# Nanobody substitutions at the interface with UPF0291 protein EIZ39_21230

Target, UPF0291 protein EIZ39_21230 from Bacillota (possibly a single domain): MVTPEKIERINELARKSKSTGLTPAEKKEQDALRQEYIQAVRMSLKANLDSLKIVDEEGNVLKEYGENKLKKDVH

Starting nanobody (VHH): QVQLAETGGGLVQPGGARTLSCAASESVSRMFAIGWYRQAPGKPRELVAEILAGGIRIYGDSLKGRFTISRDNAANTVNLQMNNLAPEDTALYYCNAVTLRGGGYVHYWGQGTQVTVSS

Co-folded model of the target and the binder:
């Protein structure tokens, strides 16, 4: 699932994104790792959750979960 | 074992602001997730915010954008900035850290810090 090595890679890509930037392949890798990670965190939460807002370091919305918000994210 | 200590709670006026801090005994940058939950009397516990690797943040929708979570790696703390506080924000606020151990997710909890919003 999400391993310590994947966590380290996520941190590395975030640092590289702020310095030299990511190649198209690295951006695709970042997106895939983020998706896996977000799903794993959602399953680990210790609360009932009807909706969530997920943002990157700059505050850009990556994903919103909720009945109405989820329908807008999926087409 | 991860030990977590919350500070910053107390009495605050409606509309006020407050910052909570969670100090951890292990590196906050290496956690699977670390953040804040809250529980008011007679209510279920709810997620306030979590911060993840790569600077990804998760917020509960009930906060309406008034709260911001951040990580200070130098101080080894995770901070919750709360703005425009209202009586419905009155709760015991808990720091929670999640680690990967033995193929599962292990949660660690602080004792909590009380935030009380009243005039």
């Amino acid at each position: 699932m999400v391993t310590p090595e994947k966590i380290e890679r996520i941190n590395e890509l975030a640092r590289k994104s702020k310095s030299t930037g990511l190649t198209p392949a690295e951006k695709k890798e970042q997106d895939a790792l983020r998706q896996e990670y977000i799903q794993a965190v959602r399953m680990s939460l210790k609360a009932n959750l009807d909706s969530l807002k997920i943002v990157d370091e700059e505050g850009n919305v990556l994903k919103e979960y909720g009945e109405n918000k989820l329908k807008k994210d999926v087409h | 074992q991860v030990q977590l200590a919350e500070t910053g709670g107390g009495l605050v006026q409606p509309g006020g602001a407050r910052t909570l801090s969670c100090a951890a005994s292990e590196s906050v940058s290496r956690m699977f997730a670390i953040g804040w939950y809250r529980q008011a009397p007679g209510k279920p516990r709810e997620l306030v915010a979590e911060i993840l690797a790569g600077g990804i943040r998760i917020y509960g929708d009930s906060l309406k954008g008034r709260f911001t979570i951040s990580r200070d790696n130098a101080a080894n703390t995770v901070n919750l900035q709360m703005n425009n506080l209202a009586p419905e924000d009155t709760a015991l606020y808990y720091c929670n850290a999640v680690t990967l151990r033995g193929g599962g997710y292990v949660h660690y909890w602080g004792q909590g810090t009380q935030v009380t919003v009243s005039s």

The site on the target comprises an N-terminal helix bearing I7 and N11, a helical surface from R34 to S44, and the loop and strand that follow. In the starting binder, CDR1 and CDR2 meet the helices, and CDR2 also pairs with the backbone of target K53 and V55. CDR3 reaches target T3, P4 and S44, while framework residues surround target K46.

Numbering is sequential along each chain and follows no antibody scheme. All structures and outcomes are computed rather than measured.

## CDR1 and CDR2 around target R34 and Y37

Round 1 tests I56N in CDR2, where the isoleucine rests against target R34 and L62. Predicted binding is greatly impaired relative to the starting design, which remains the current lead. The asparagine only grazes these residues and target V55 to E57, suggesting that a short polar side chain cannot replace the nonpolar packing.

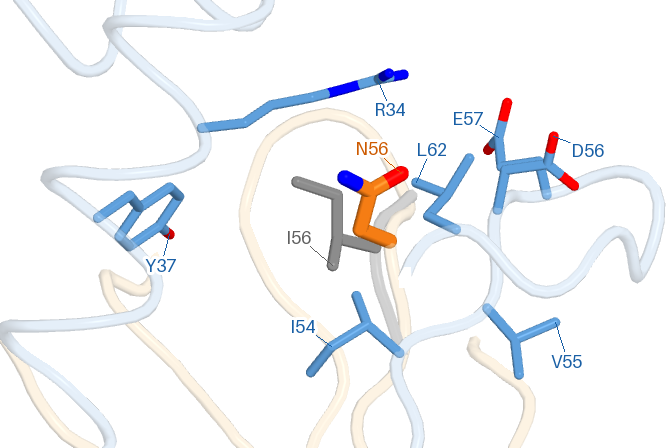
I56N near target R34, V55 and L62, with the old side chain gray, the new one orange and target residues blue. Only one of the repeated predictions is pictured each time, with dashes for its possible hydrogen bonds; some don't hold up in repeat predictions, and the text doesn't count them.

Round 2 removes the same side chain from between target R34 and L62 with I56G. The modelled complex seems far more loosely bound. No reliable pose emerges, so lost packing and added backbone flexibility are only plausible causes.

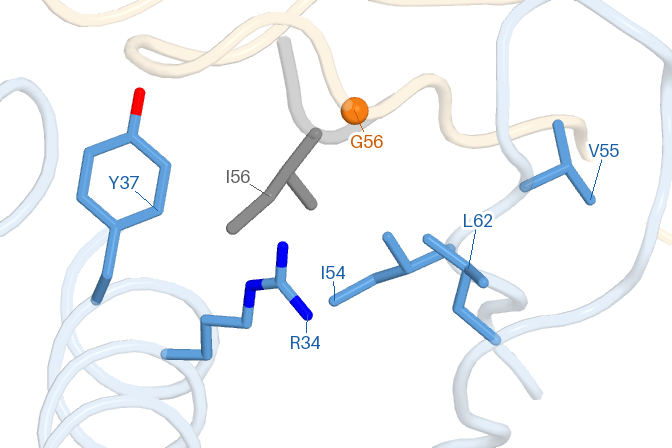
I56G beside target R34, Y37 and L62.

Round 3 introduces F32I in CDR1, whose phenylalanine contacts target V2, Y37, A40 and V41. Following this substitution, the binder is predicted to bind more weakly. Isoleucine keeps the backbone hydrogen bond to target Y37 but packs only against I7, probably because it cannot span the surface that the ring covers.

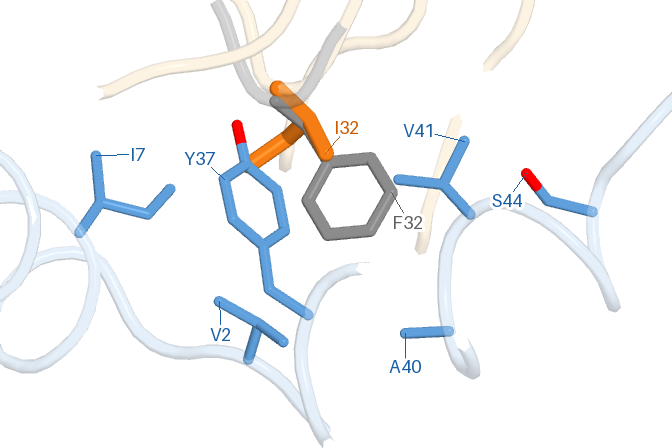
F32I among target V2, I7, Y37, A40 and V41.

Round 4 makes L52N in CDR2, replacing a leucine that lies against target Y37 and V41. Predicted affinity is sharply reduced. The binder cannot be placed with confidence, but an amide may be costly to bury beside these largely nonpolar residues.

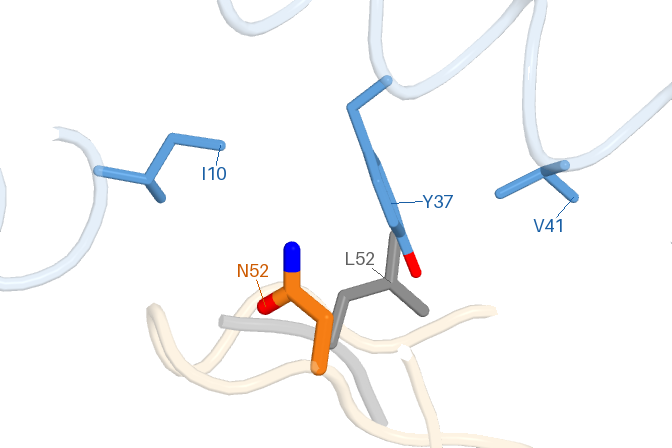
L52N near target I10, Y37 and V41.

Round 5 returns to the isoleucine contacting target R34 and L62, with I56D. The variant is expected to associate much less readily than the current lead, still the starting design. Its pose is uncertain. Any attraction to target R34 may be outweighed by lost packing and the nearby negative charges of target D56 and E57.

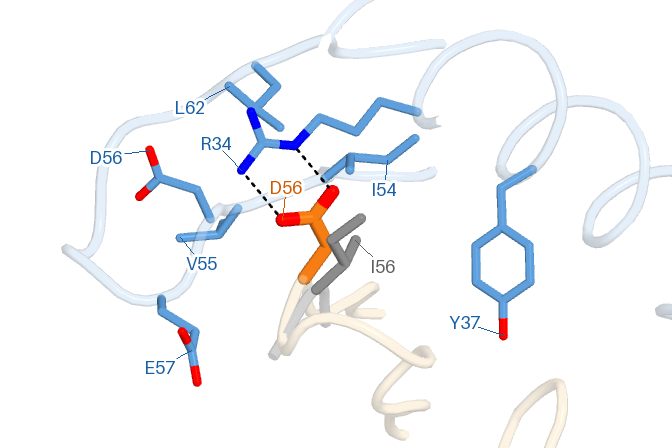
Binder I56D near target R34, D56, E57 and L62.

## CDR3 and the target's N-terminus

Round 6 tests L100I, at a CDR3 leucine touching target T3 and P4. This binder is predicted to outperform the current lead and replaces it. Isoleucine retains both contacts, while binder S29 gains a backbone hydrogen bond to target N11 and binder A53 meets target I7 and I10. The altered branching may help the neighboring loops settle against the helix.

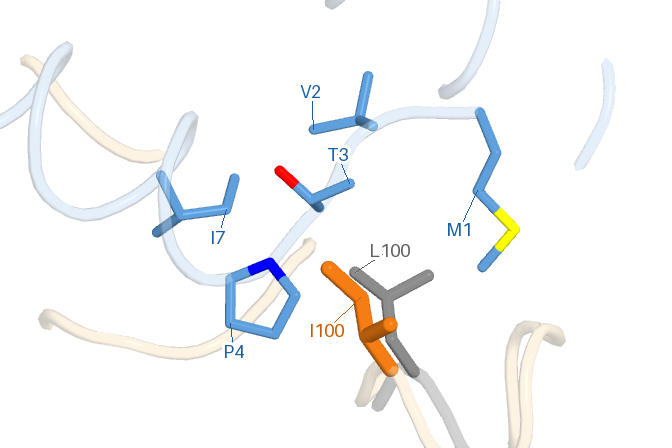
L100I beside target V2, T3 and P4.

Round 7 makes Y105F in CDR3, where the tyrosine now touches target M1 and hydrogen-bonds to the V2 backbone. Computed binding is impaired. Phenylalanine lies against target A40 and S44 instead, and binder I100 loses target T3 and P4. In this background, the hydroxyl may help hold CDR3 near the N-terminus.

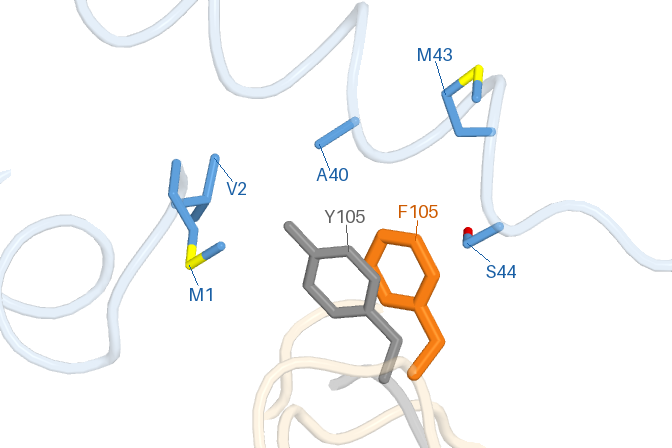
Y105F among target M1, V2, A40 and S44.

## CDR1 and CDR2 between helix and strand

Round 8 applies L52G to the leucine contacting target Y37 and V41. The modelled complex seems more tightly bound, and L52G joins L100I in the current lead. Glycine scarcely reaches target Y37, but binder I56 now packs against that ring. The leucine thus appears dispensable: removing it may let CDR2 settle without the polar group that asparagine introduces.

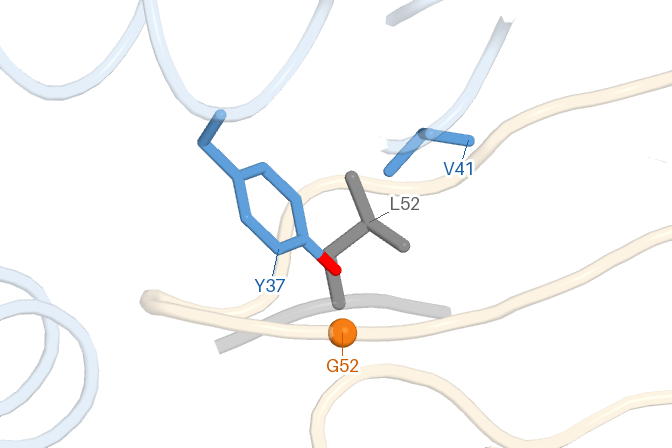
L52G next to target Y37 and V41.

Round 9 tests Y59Q, at a CDR2 residue paired backbone to backbone with target K53. The binder is predicted to bind about as strongly as before, and the substitution is not retained. Contacts shift elsewhere, but the pairing persists, consistent with an interaction that needs no aromatic side chain.

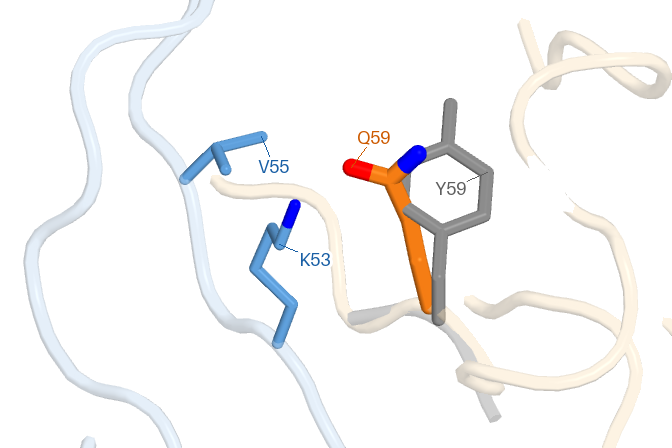
Y59Q alongside target K53 and V55.

Round 10 combines F32V and I56M. The phenylalanine covers target V2, Y37, A40 and V41, and the isoleucine touches target R34, Y37 and L62. Predicted affinity is reduced. Methionine preserves the isoleucine's partners, whereas valine keeps its backbone hydrogen bond but packs only against target I7. Binder R45 also loses target K46. The resemblance to F32I points toward the missing ring, although neither substitution is tested alone.

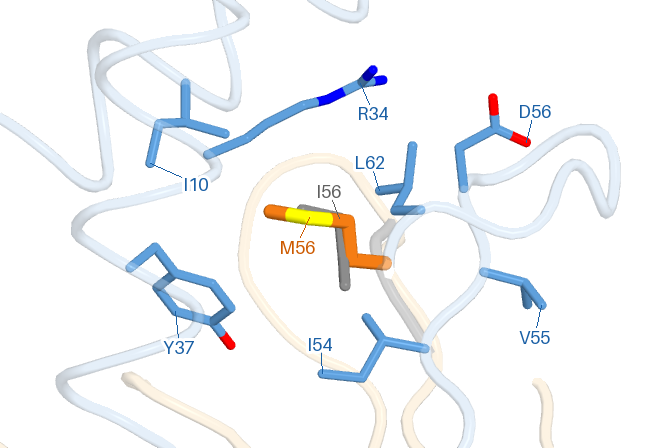
I56M among target R34, Y37 and L62.

## The CDR2 turn

Round 11 introduces A53V, where alanine contacts target I7, I10 and Y37 and forms a backbone hydrogen bond to that tyrosine. The variant is expected to associate far less readily than the current lead. Valine keeps these interactions, but binder S29 loses its bond to target N11, and binder I100 leaves target T3 and P4. The extra bulk probably displaces the adjacent loops.

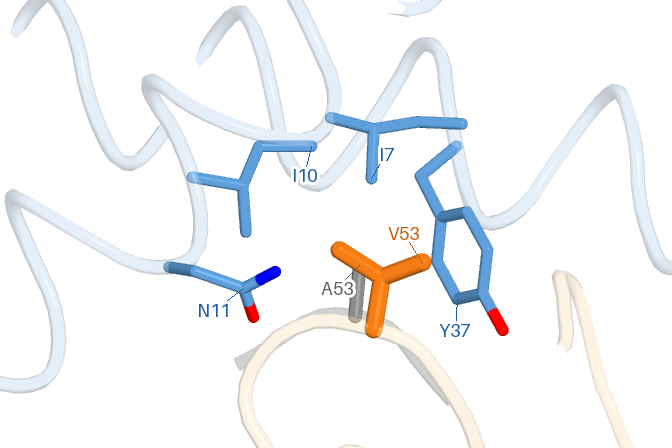
A53V against target I7, I10, N11 and Y37.

Round 12 makes G54T, at a glycine whose backbone hydrogen-bonds to target N11. This binder is predicted to fall far short of the current lead. Threonine contacts target I10 and Y37, which binder A53 loses, and neither binder position 54 nor S29 still bonds to target N11. The turn seems to need glycine's small size or backbone freedom.

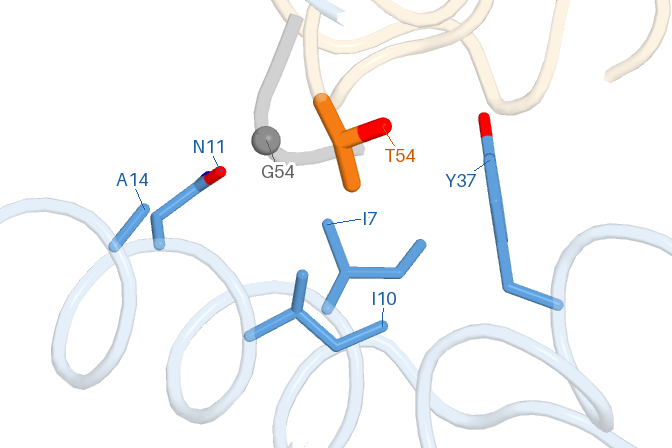
G54T near target I10, N11, A14 and Y37.

Round 13 tests G55I, at a glycine that only brushes target V55, D56 and E57. Predicted binding is impaired, so the current lead stands. Isoleucine adds packing against target E57, and the contacts do not explain the decline.

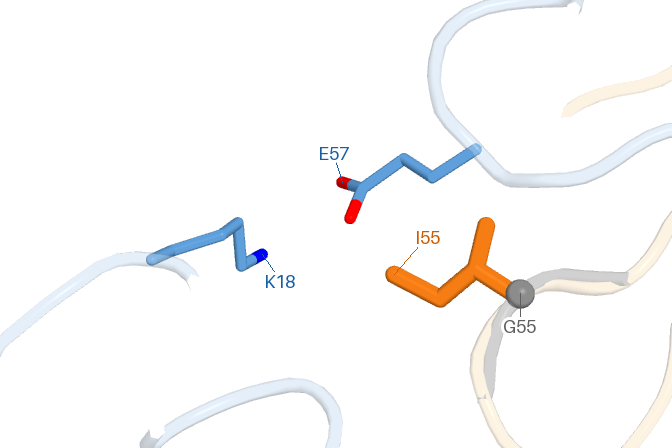
G55I with target K18 and E57.

## The strand edge and the surface around target S44

Round 14 pairs Y59D with Y105F. Binder Y59 shares a backbone hydrogen bond with target K53, while binder Y105 touches target M1 and bonds to the V2 backbone. With both substitutions, the modelled complex seems more tightly bound, and both enter the current lead.

Aspartate preserves the backbone pairing, and phenylalanine settles against target M43 and S44. Binder F32 gains target I7 and S44, and binder I100 adds target V2 while keeping the contacts it loses in round 7. Aspartate might complement the charge of target K53, although no salt bridge is seen. Because Y105F is unfavorable alone in an earlier background, its effect may depend on Y59D, L52G or both, and neither new substitution can take sole credit.

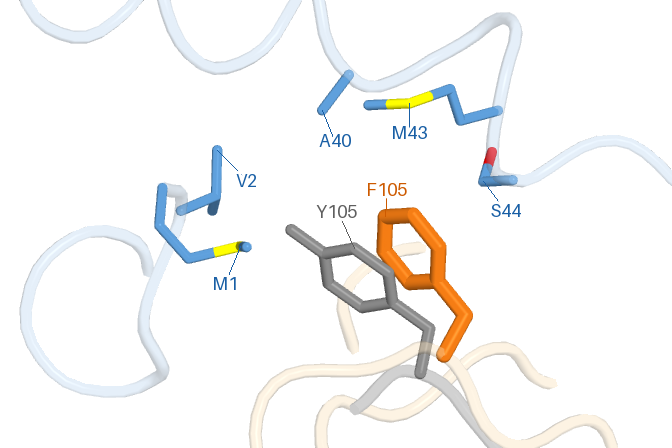
Y105F near target M1, V2, M43 and S44.

Round 15 makes V98H in CDR3, where valine has only marginal contact with target S44. The binder is predicted to bind more weakly. Histidine packs against that serine and hydrogen-bonds to it, but binder F32 loses target S44 and binder F105 loses target M43. The new bond may not repay the displaced packing.

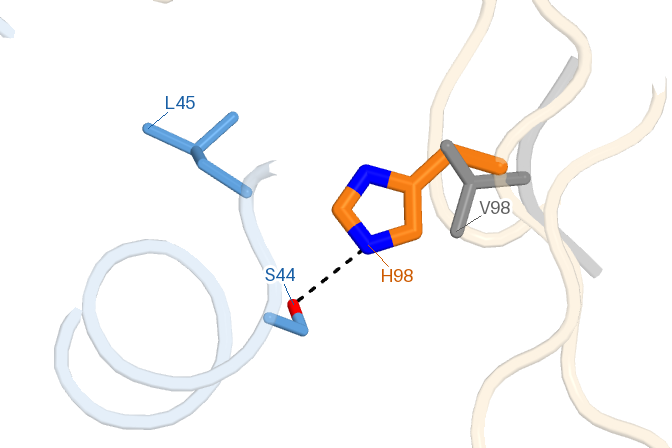
V98H beside target S44 and L45.

## The pocket at target I7, I10 and Y37

Round 16 applies A53I to the alanine lodged against target I7, I10 and Y37. Predicted affinity is greatly reduced. Isoleucine retains the local contacts, but binder S29 loses its bond to target N11, and binder F32 loses target V2 and I7. As with valine, added bulk appears to disturb the neighbors.

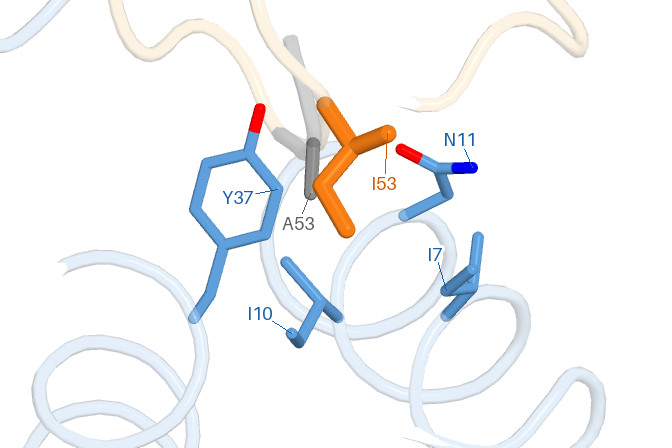
A53I among target I7, I10, N11 and Y37.

## The whole interface

The best design carries L52G, Y59D, L100I and Y105F. It is predicted to bind far better than the starting nanobody, and its interface is modelled with confidence.

Its sequence: QVQLAETGGGLVQPGGARTLSCAASESVSRMFAIGWYRQAPGKPRELVAEIGAGGIRIDGDSLKGRFTISRDNAANTVNLQMNNLAPEDTALYYCNAVTIRGGGFVHYWGQGTQVTVSS

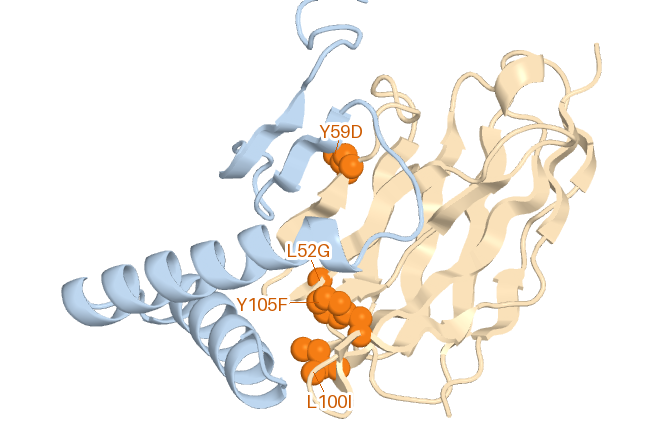
The final complex, with the target pale blue, the binder pale orange and side chains that differ from the start as orange spheres.

The predictions favor a binder that covers the surface around target Y37 with an aromatic ring at position 32 and a sizeable nonpolar side chain, such as isoleucine, at 56. Between these, they favor a compact CDR2 turn of G52, A53, G54 and G55. In CDR3, they prefer I100 against the target's N-terminus and valine over histidine at 98. F105 is favored only in the design that also has D59 and G52.

Binder positions 57 and 59 hold the target strand through backbone hydrogen bonds, and binder Y37, R45, H107 and W109 surround target K46, although of these only 59 is varied. The predictions argue against small polar residues or glycine at 56, asparagine at 52, branched aliphatic residues in place of F32, and branched side chains at 53 to 55. A new local contact is not expected to help when it unseats the neighboring loops.